The target was the NusA-like transcription termination signal-binding factor from Candidatus Woesearchaeota.

Target sequence: MVAMVKITYTQELMGTMALFDRVTHVSLKDCFEDKNQLLTFVVDAQDIGRAIGKQAVCVKRLEQLLKRKVRVLGFHADVREFVKYVIYPLQVAVIELENGILYLKDEDRKTKSLLIGRNAQNLRNTEATIQRFFPEITEVKVE

Starting minibinder: MSEEKEKKIKKKMKKAEKKLKKFAKSQKKKIIKKYGISEEEADEFLDQQERVALRPIRRYLIFNIKNGGDPSFFKFEFDRLKR

Modelled complex:
Amino acid sequence: MVAMVKITYTQELMGTMALFDRVTHVSLKDCFEDKNQLLTFVVDAQDIGRAIGKQAVCVKRLEQLLKRKVRVLGFHADVREFVKYVIYPLQVAVIELENGILYLKDEDRKTKSLLIGRNAQNLRNTEATIQRFFPEITEVKVE
Amino acid sequence: MSEEKEKKIKKKMKKAEKKLKKFAKSQKKKIIKKYGISEEEADEFLDQQERVALRPIRRYLIFNIKNGGDPSFFKFEFDRLKR
Repeated sequence: MVAMVKITYTQELMGTMALFDRVTHVSLKDCFEDKNQLLTFVVDAQDIGRAIGKQAVCVKRLEQLLKRKVRVLGFHADVREFVKYVIYPLQVAVIELENGILYLKDEDRKTKSLLIGRNAQNLRNTEATIQRFFPEITEVKVE
Repeated sequence: MSEEKEKKIKKKMKKAEKKLKKFAKSQKKKIIKKYGISEEEADEFLDQQERVALRPIRRYLIFNIKNGGDPSFFKFEFDRLKR
């Protein structure tokens, strides 16, 4: 059963979306602040390079105009592919989906520790990001 | 996409657009003051914001309907300009 997902757009966030459109000329799929208050722009994965720009010129321009750090996140309609963009630059050996739970499996202890983060902060942030686009995912687990 | 699902999307989009226009009207004076722009520039700015914000709303509705969900599972809210 899918839980209700509440999507909120502030006036500031909508202005930020319009700015992204003008700077990059890339079609924006979404814009939000993640659980760590990182401003995240979502584009089709094939458009990531255009959105960042040569030598990150567009990202640097956005950060200058907004006076805050930004992130460009690639979207994919398959959640197992999407999570690879969400956890980038971290990588895991196996990604499995079972009964609404997305499993990130790797033997490397350091990779798993970074995926989880202090007090599971990174894991909860990844989970919330996934659920924003794939509300059928109830949990993300690192094994 | 079925004709019934298309009607649901159009109805939800019309409701969202109405909420956005009402919200934009309520924020216009604050935007003029905050950015030091003309009323005409504020109108243009707000029109662009509304158009861009409707893109993800439509995408969420279409995605949910195509995957068998009820579009009522997503609730969209617009919040006042933060200081």

Nothing was measured in a laboratory: every structure and outcome here was a computed prediction.

## Candidate 1

Changing Phe76 to Tyr in the binder's strand and Lys82 to Ile in its terminal loop brought a predicted loss in affinity. Neither this candidate nor the starting design had a reliable placement on the target, so contacts could not explain the loss. The starting design remained the incumbent.

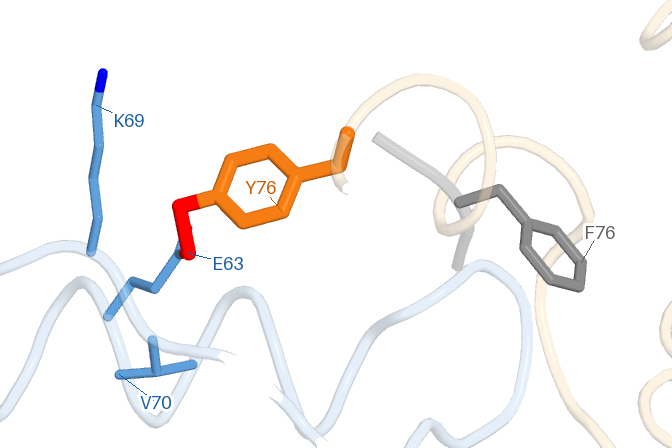
Phe76 to Tyr, with the old side chain in gray, the new in orange, and target Glu63, Lys69 and Val70 in blue. Only one of the repeated predictions is pictured each time, with dashes for its possible hydrogen bonds; a bond that most other predictions lack is treated as absent in the text.

## Candidate 2

With Ile57 to Leu and Phe63 to Met in its second helix, the binder was modelled as probably a looser partner. Both edits kept hydrophobic character, though one removed an aromatic ring. The binding geometry stayed too uncertain to interpret, and neither was kept.

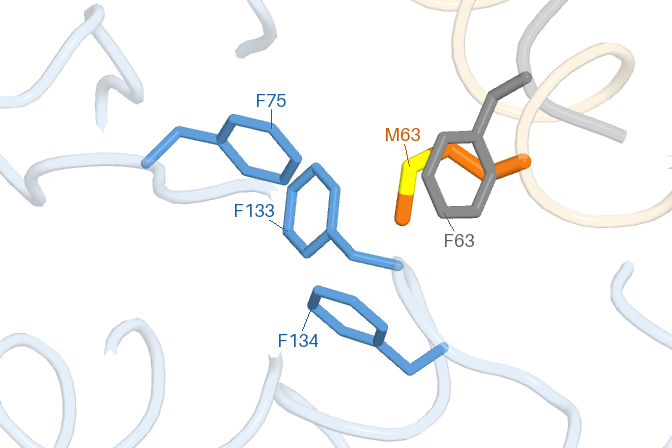
Phe63 to Met, with target Phe75, Phe133 and Phe134.

## Candidate 3

The strand edit Phe74 to Pro was predicted to impair binding. Proline lacks the backbone NH used in strand pairing and offers less surface than phenylalanine. Either could have mattered, but no dependable contacts were available, and the incumbent stood.

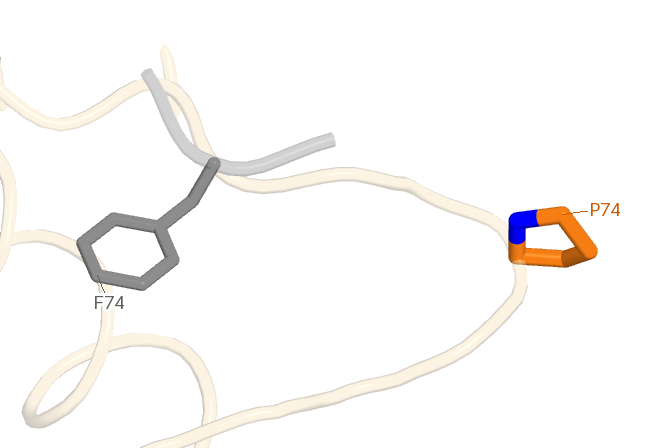
Phe74 to Pro, with no target residue near enough to be drawn.

## Candidate 4

For Gln48 to Glu and Ala53 to Glu, both in the second helix, the computed result was weaker binding. The pair added two negative charges, but without a settled pose their effect could not be traced. Both were discarded.

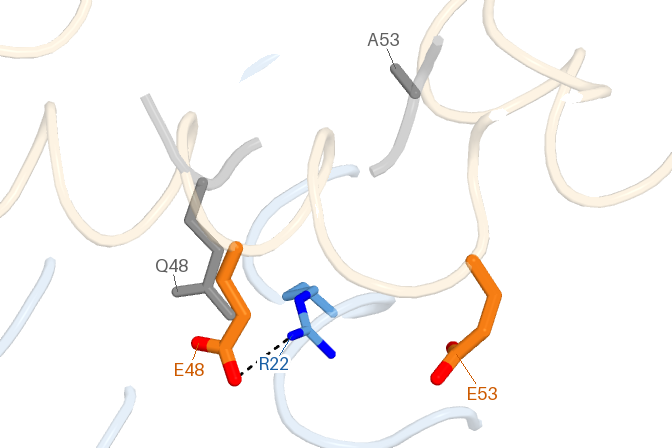
Gln48 to Glu and Ala53 to Glu, with target Arg22.

## Candidate 5

Changing Gln48 to Tyr and Arg59 to Ser in the second helix brought a predicted gain in affinity. A well-defined complex appeared for the first time, and the candidate became the incumbent.

Binder Tyr48 lay against target Ala18 and Asp21 and hydrogen-bonded to the latter, an arrangement suited to a ring tipped with a hydroxyl. Binder Ser59 only grazed target Lys29, where arginine might have met charge repulsion. Either edit could have been responsible.

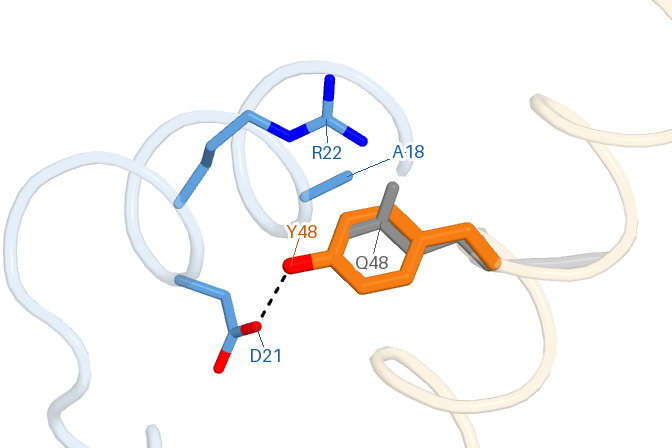
Gln48 to Tyr, with target Ala18, Asp21 and Arg22.

## Candidate 6

With Leu46 to Ala in the second helix and Phe74 to Leu in the strand, the binder was expected to be a far looser partner. In the incumbent, Leu46 merely brushed target Gln11, whereas Phe74 rested on target Val5 and Pro135. The candidate lost its defined pose and was dropped. Leucine may have filled the ring's site poorly, or alanine may have weakened the binder's own packing.

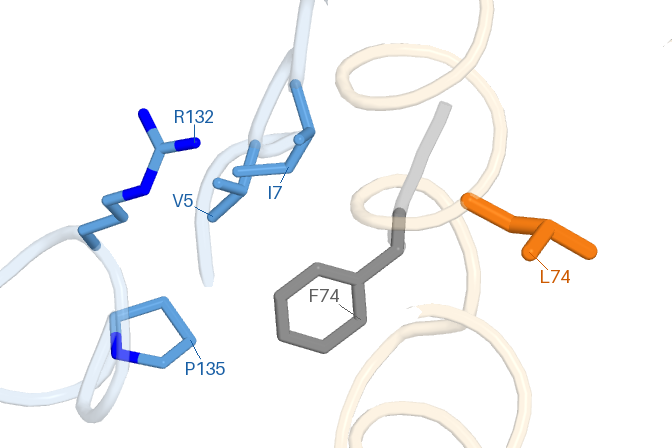
Phe74 to Leu, with target Val5, Ile7, Arg132 and Pro135.

## Candidate 7

Leu20 to Met in the first helix, together with Asp79 to Asn in the strand, was predicted to impair binding. Binder Leu20 had touched target Met14. Binder Asp79 had lain against target Thr8 and Thr10, with backbone hydrogen bonds to target Tyr9 and Gln11. No reliable pose remained, although asparagine could in principle make the same backbone bonds. The cause was unclear, and the incumbent stayed.

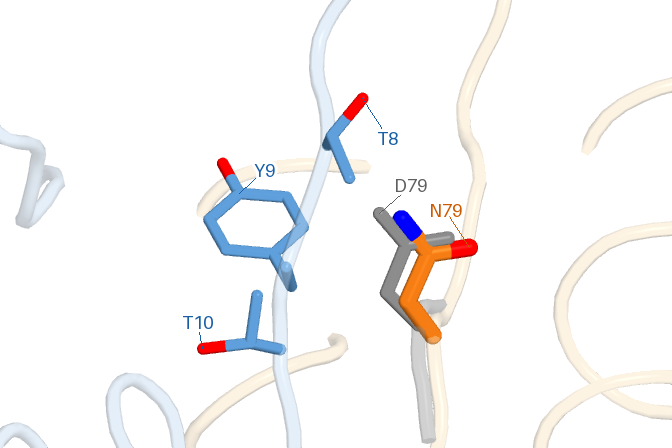
Asp79 to Asn, with target Thr8, Tyr9 and Thr10.

## Candidate 8

For Tyr48 to Pro in the second helix and Phe76 to Tyr in the strand, computed binding was much weaker. Proline removed the side chain that had met target Ala18 and Asp21, and plausibly distorted the helix. The other edit added a hydroxyl to a ring that had rested on nonpolar target Ile7. The candidate could not be placed with confidence, and both edits were rejected.

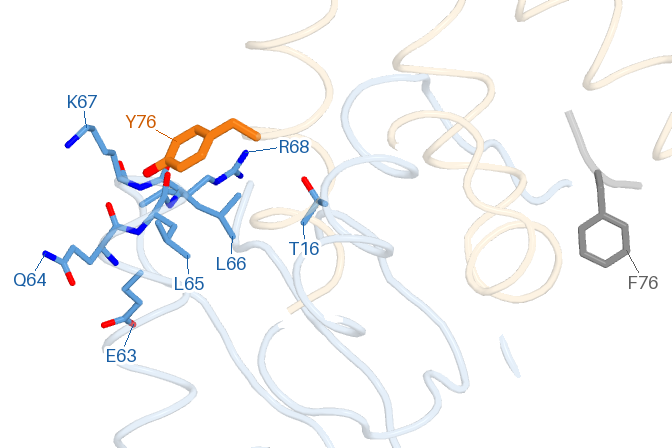
Phe76 to Tyr, overlaid on the incumbent's pose, with target Thr16 and Glu63 through Arg68.

## Candidate 9

Changing Leu46 to Lys in the second helix and Phe73 to Val in the loop before the strand brought a predicted loss in affinity. Binder Phe73 had contacted target Val2 and made a backbone hydrogen bond with target Val5. The pose became uncertain, and the incumbent held. Binder Leu46 scarcely reached the target, yet had now been replaced in two losing pairs, which hinted at a role in the binder's fold.

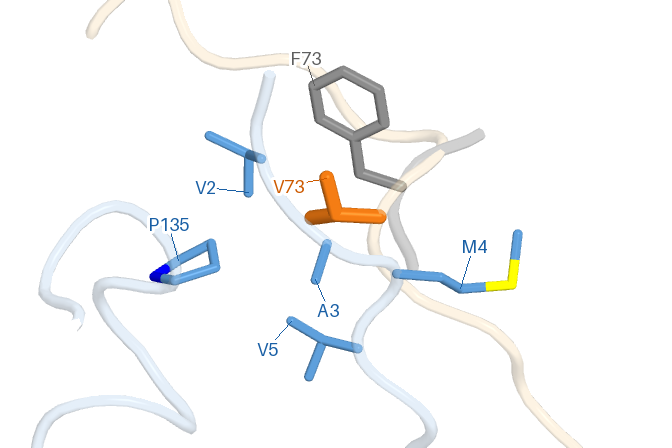
Phe73 to Val, with target Val2, Ala3, Met4, Val5 and Pro135.

## Candidate 10

With Pro56 to Val alone in its second helix, the binder was modelled as a tighter partner. Proline had only skimmed target Tyr9, Met17, Leu28, Lys29 and Asp30, whereas valine settled against Met17 and Leu28. Binder Ser59 also gained a hydrogen bond to target Lys29, and binder Phe76 reached target Tyr9.

A branched nonpolar side chain apparently suited this hydrophobic patch, and removing a proline from within the helix may also have helped. The edit was carried forward.

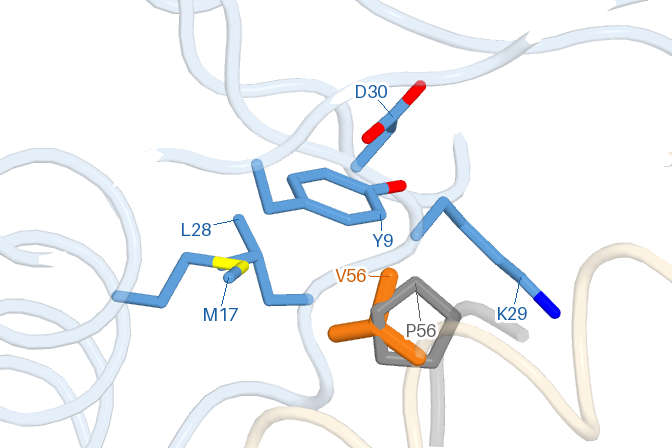
Pro56 to Val, with target Tyr9, Met17, Leu28, Lys29 and Asp30.

## Candidate 11

Asn64 to Gln in the second helix, together with Phe73 to Trp in the loop, was predicted to improve binding. Binder Asn64 had made no consistent contact, but glutamine, one methylene longer, hydrogen-bonded to the backbone of target Phe133. Tryptophan simply retained the contacts with target Val2 and Val5. The added reach of glutamine offered the clearer explanation, though it was not tested alone. Both edits entered the incumbent.

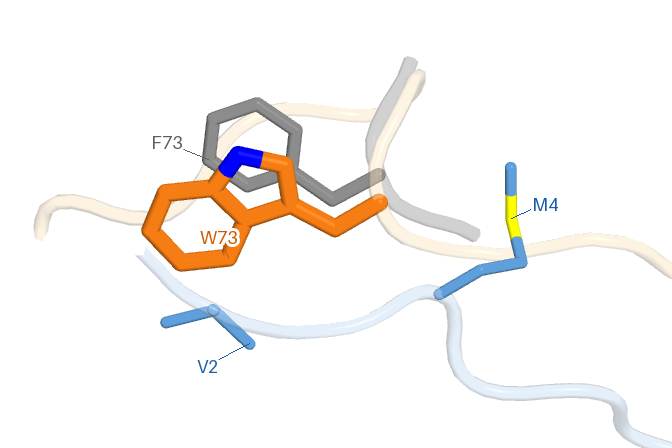
Phe73 to Trp, with target Val2 and Met4.

## Candidate 12

For Ala53 to Leu in the second helix and Trp73 to Ala in the loop, computed binding was tighter, and both were adopted. Binder Ala53 had touched only target Met14, while leucine spanned target Tyr9, Met14 and Met17. Binder Ala73 gave up target Val2 but kept the backbone bond to target Val5, suggesting that a ring was dispensable there.

Elsewhere, binder Val56 gained contact with target Lys29 and Asp30, and binder Asn67 hydrogen-bonded to target Glu136. Binder Val52 left target Ala18, and binder Ile57 and Phe76 left target Tyr9. Fuller coverage of the hydrophobic patch may have outweighed these losses.

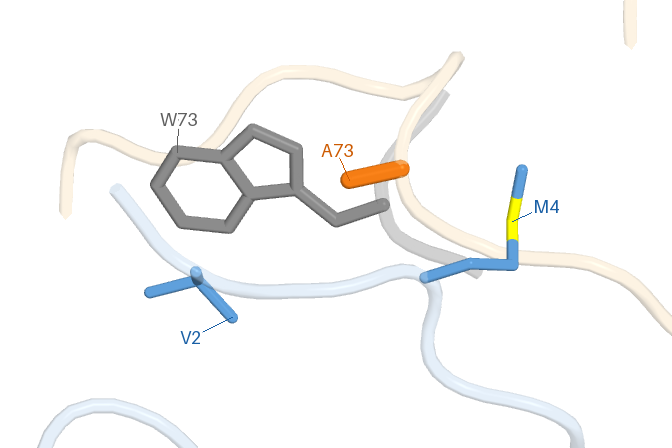
Trp73 to Ala, with target Val2 and Met4.

## Candidate 13

Changing Val52 to Ala in the second helix and Leu81 to Pro in the terminal loop brought a large predicted loss in affinity. Valine had pressed against target Met17 and Asp21, but alanine hardly reached Met17. Proline kept leucine's contact with target Gln11 and lost that with target Glu12.

Hydrogen bonds from binder Gln49 to target Gly15 and from binder Asn67 to target Glu136 also disappeared, as did the packing of binder Phe78 against target Met14. The smaller side chains seemed to loosen the wider interface, and neither was kept.

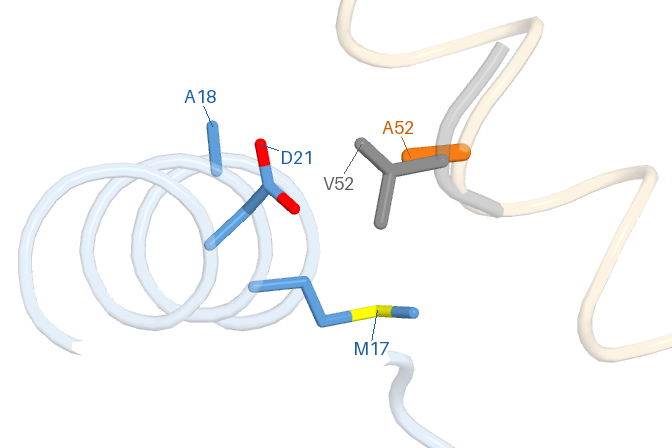
Val52 to Ala, with target Met17, Ala18 and Asp21.

## Candidate 14

With Phe63 to Arg in the second helix and Phe78 to Leu in the strand, the binder was expected to be a looser partner. Binder Phe63 had nestled among target Phe75, Ala77, Phe133 and Phe134. Arginine retained only Phe75 and Phe133 of these and put a positive charge near target Lys29. Binder Leu78 kept target Met14 but lost target Tyr9.

Binder Tyr60 and Gln64 also lost their contacts around target Arg132 and Phe133. A new salt bridge from binder Lys34 to target Glu12, and packing of binder Phe76 against target Tyr9, evidently did not compensate. The incumbent stood.

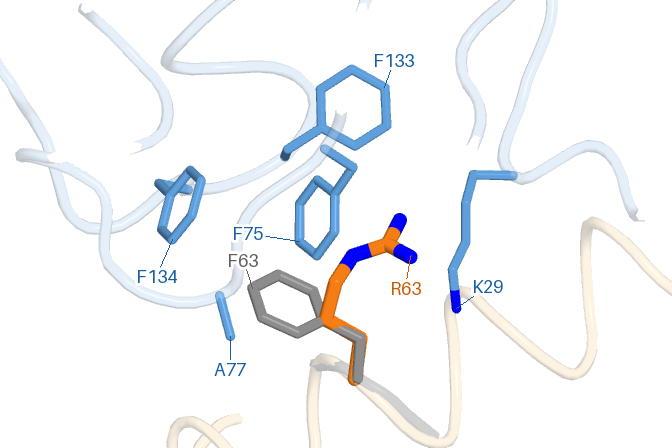
Phe63 to Arg, with target Lys29, Phe75, Ala77, Phe133 and Phe134.

## Candidate 15

The second-helix edit Asn67 to Lys was predicted to leave binding about unchanged. Lysine replaced the hydrogen bond to target Glu136 with a salt bridge, bonded to the backbone of target Phe133 and lay against target Phe134. Meanwhile, binder Phe74 lost target Pro135. That loss, or the cost of ordering and desolvating a flexible charged side chain, may have cancelled the gains. The incumbent kept Asn67.

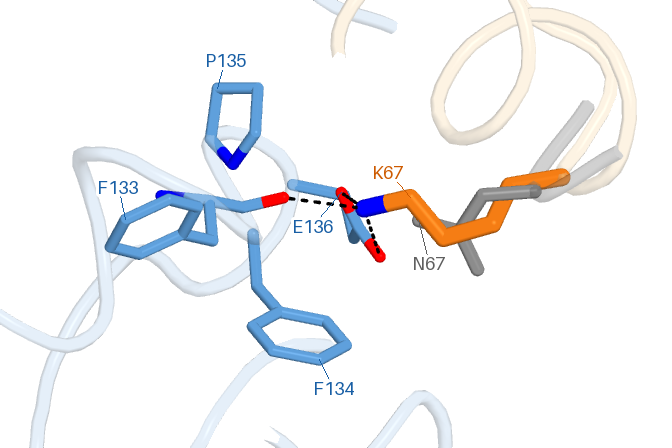
Asn67 to Lys, with target Phe133, Phe134, Pro135 and Glu136.

## Candidate 16

For Phe23 to Glu in the first helix and Leu53 to Ala in the second, computed binding was weaker. Phenylalanine had covered target Gln11 and Met14, while glutamate only brushed Gln11. Alanine lost target Tyr9 and Met17, keeping Met14.

Nearby contacts were traded, with binder Gln27 replacing binder Ile31 against target Gln11, for example, and binder Asn67 lost its bond to target Glu136. Both edits reduced nonpolar coverage, a plausible shared cause, and both were discarded.

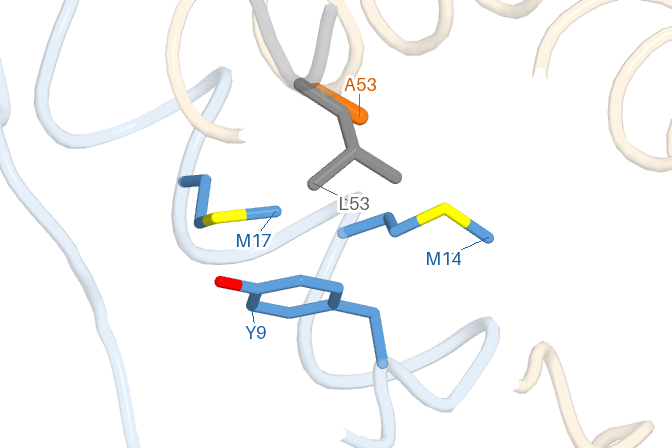
Leu53 to Ala, with target Tyr9, Met14 and Met17.

## Candidate 17

Changing Gln49 to Ile and Val56 to His in the second helix brought a large predicted loss in affinity. Binder Gln49 had touched target Met14 and hydrogen-bonded to target Gln11 and the backbone of target Gly15, bonds that an isoleucine side chain cannot make. Histidine may have been too bulky or polar for valine's site on target Met17 and Leu28. No dependable pose survived, and the edits were rejected.

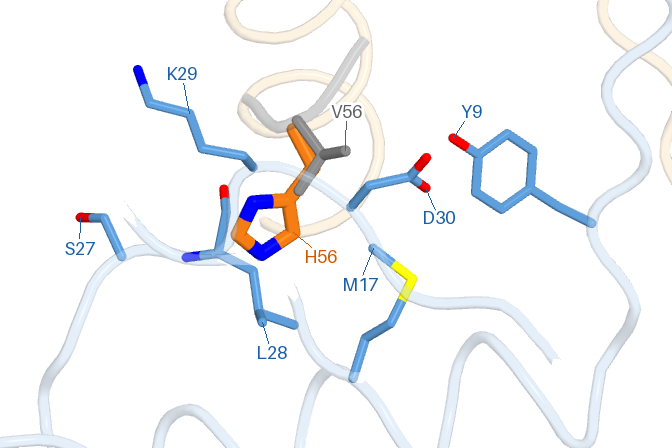
Val56 to His, with target Tyr9, Met17, Ser27, Leu28, Lys29 and Asp30.

## What the predictions favored

The best design was candidate 12, predicted to bind far better than the start. It carried Gln48 to Tyr, Ala53 to Leu, Pro56 to Val, Arg59 to Ser, Asn64 to Gln and Phe73 to Ala.

Final sequence: MSEEKEKKIKKKMKKAEKKLKKFAKSQKKKIIKKYGISEEEADEFLDYQERVLLRVIRSYLIFQIKNGGDPSAFKFEFDRLKR

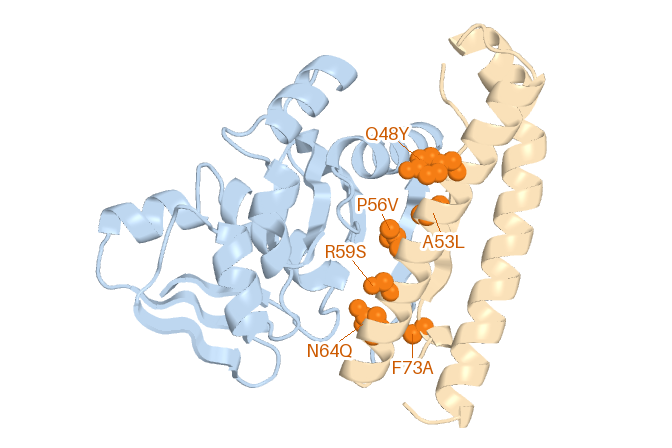
The final complex, with the target in pale blue, the binder in pale orange and side chains that differ from the start as orange spheres.

The predictions favored a second helix that matched nonpolar side chains to nonpolar patches. Binder Val52, Leu53 and Val56 together covered target Tyr9, Met14, Met17 and Leu28, while binder Tyr60 and Phe63 supplied rings to the aromatic cluster around target Phe133. Of the adopted edits, only Pro56 to Val was tested alone. Polar groups bordered this core: binder Tyr48 and Arg55 engaged target Asp21, and binder Gln49, Ser59, Gln64 and Asn67 hydrogen-bonded to target Gln11, Lys29, the Phe133 backbone and Glu136, respectively.

The favored design also paired the backbone of binder residues 73, 75, 77 and 79 with the target from Val5 to Gln11, and alanine sufficed at position 73. Binder Phe74, Phe76, Phe78 and Leu81 added hydrophobic bulk alongside, while binder Leu20, Phe23 and Ile31 covered target Gln11 and Met14.

Although most losses came from paired edits, the predictions argued against shrinking or charging these hydrophobic positions, replacing binder Leu46, removing the hydrogen-bonding side chain at binder position 49, and putting proline into the contacting helix, strand or tail.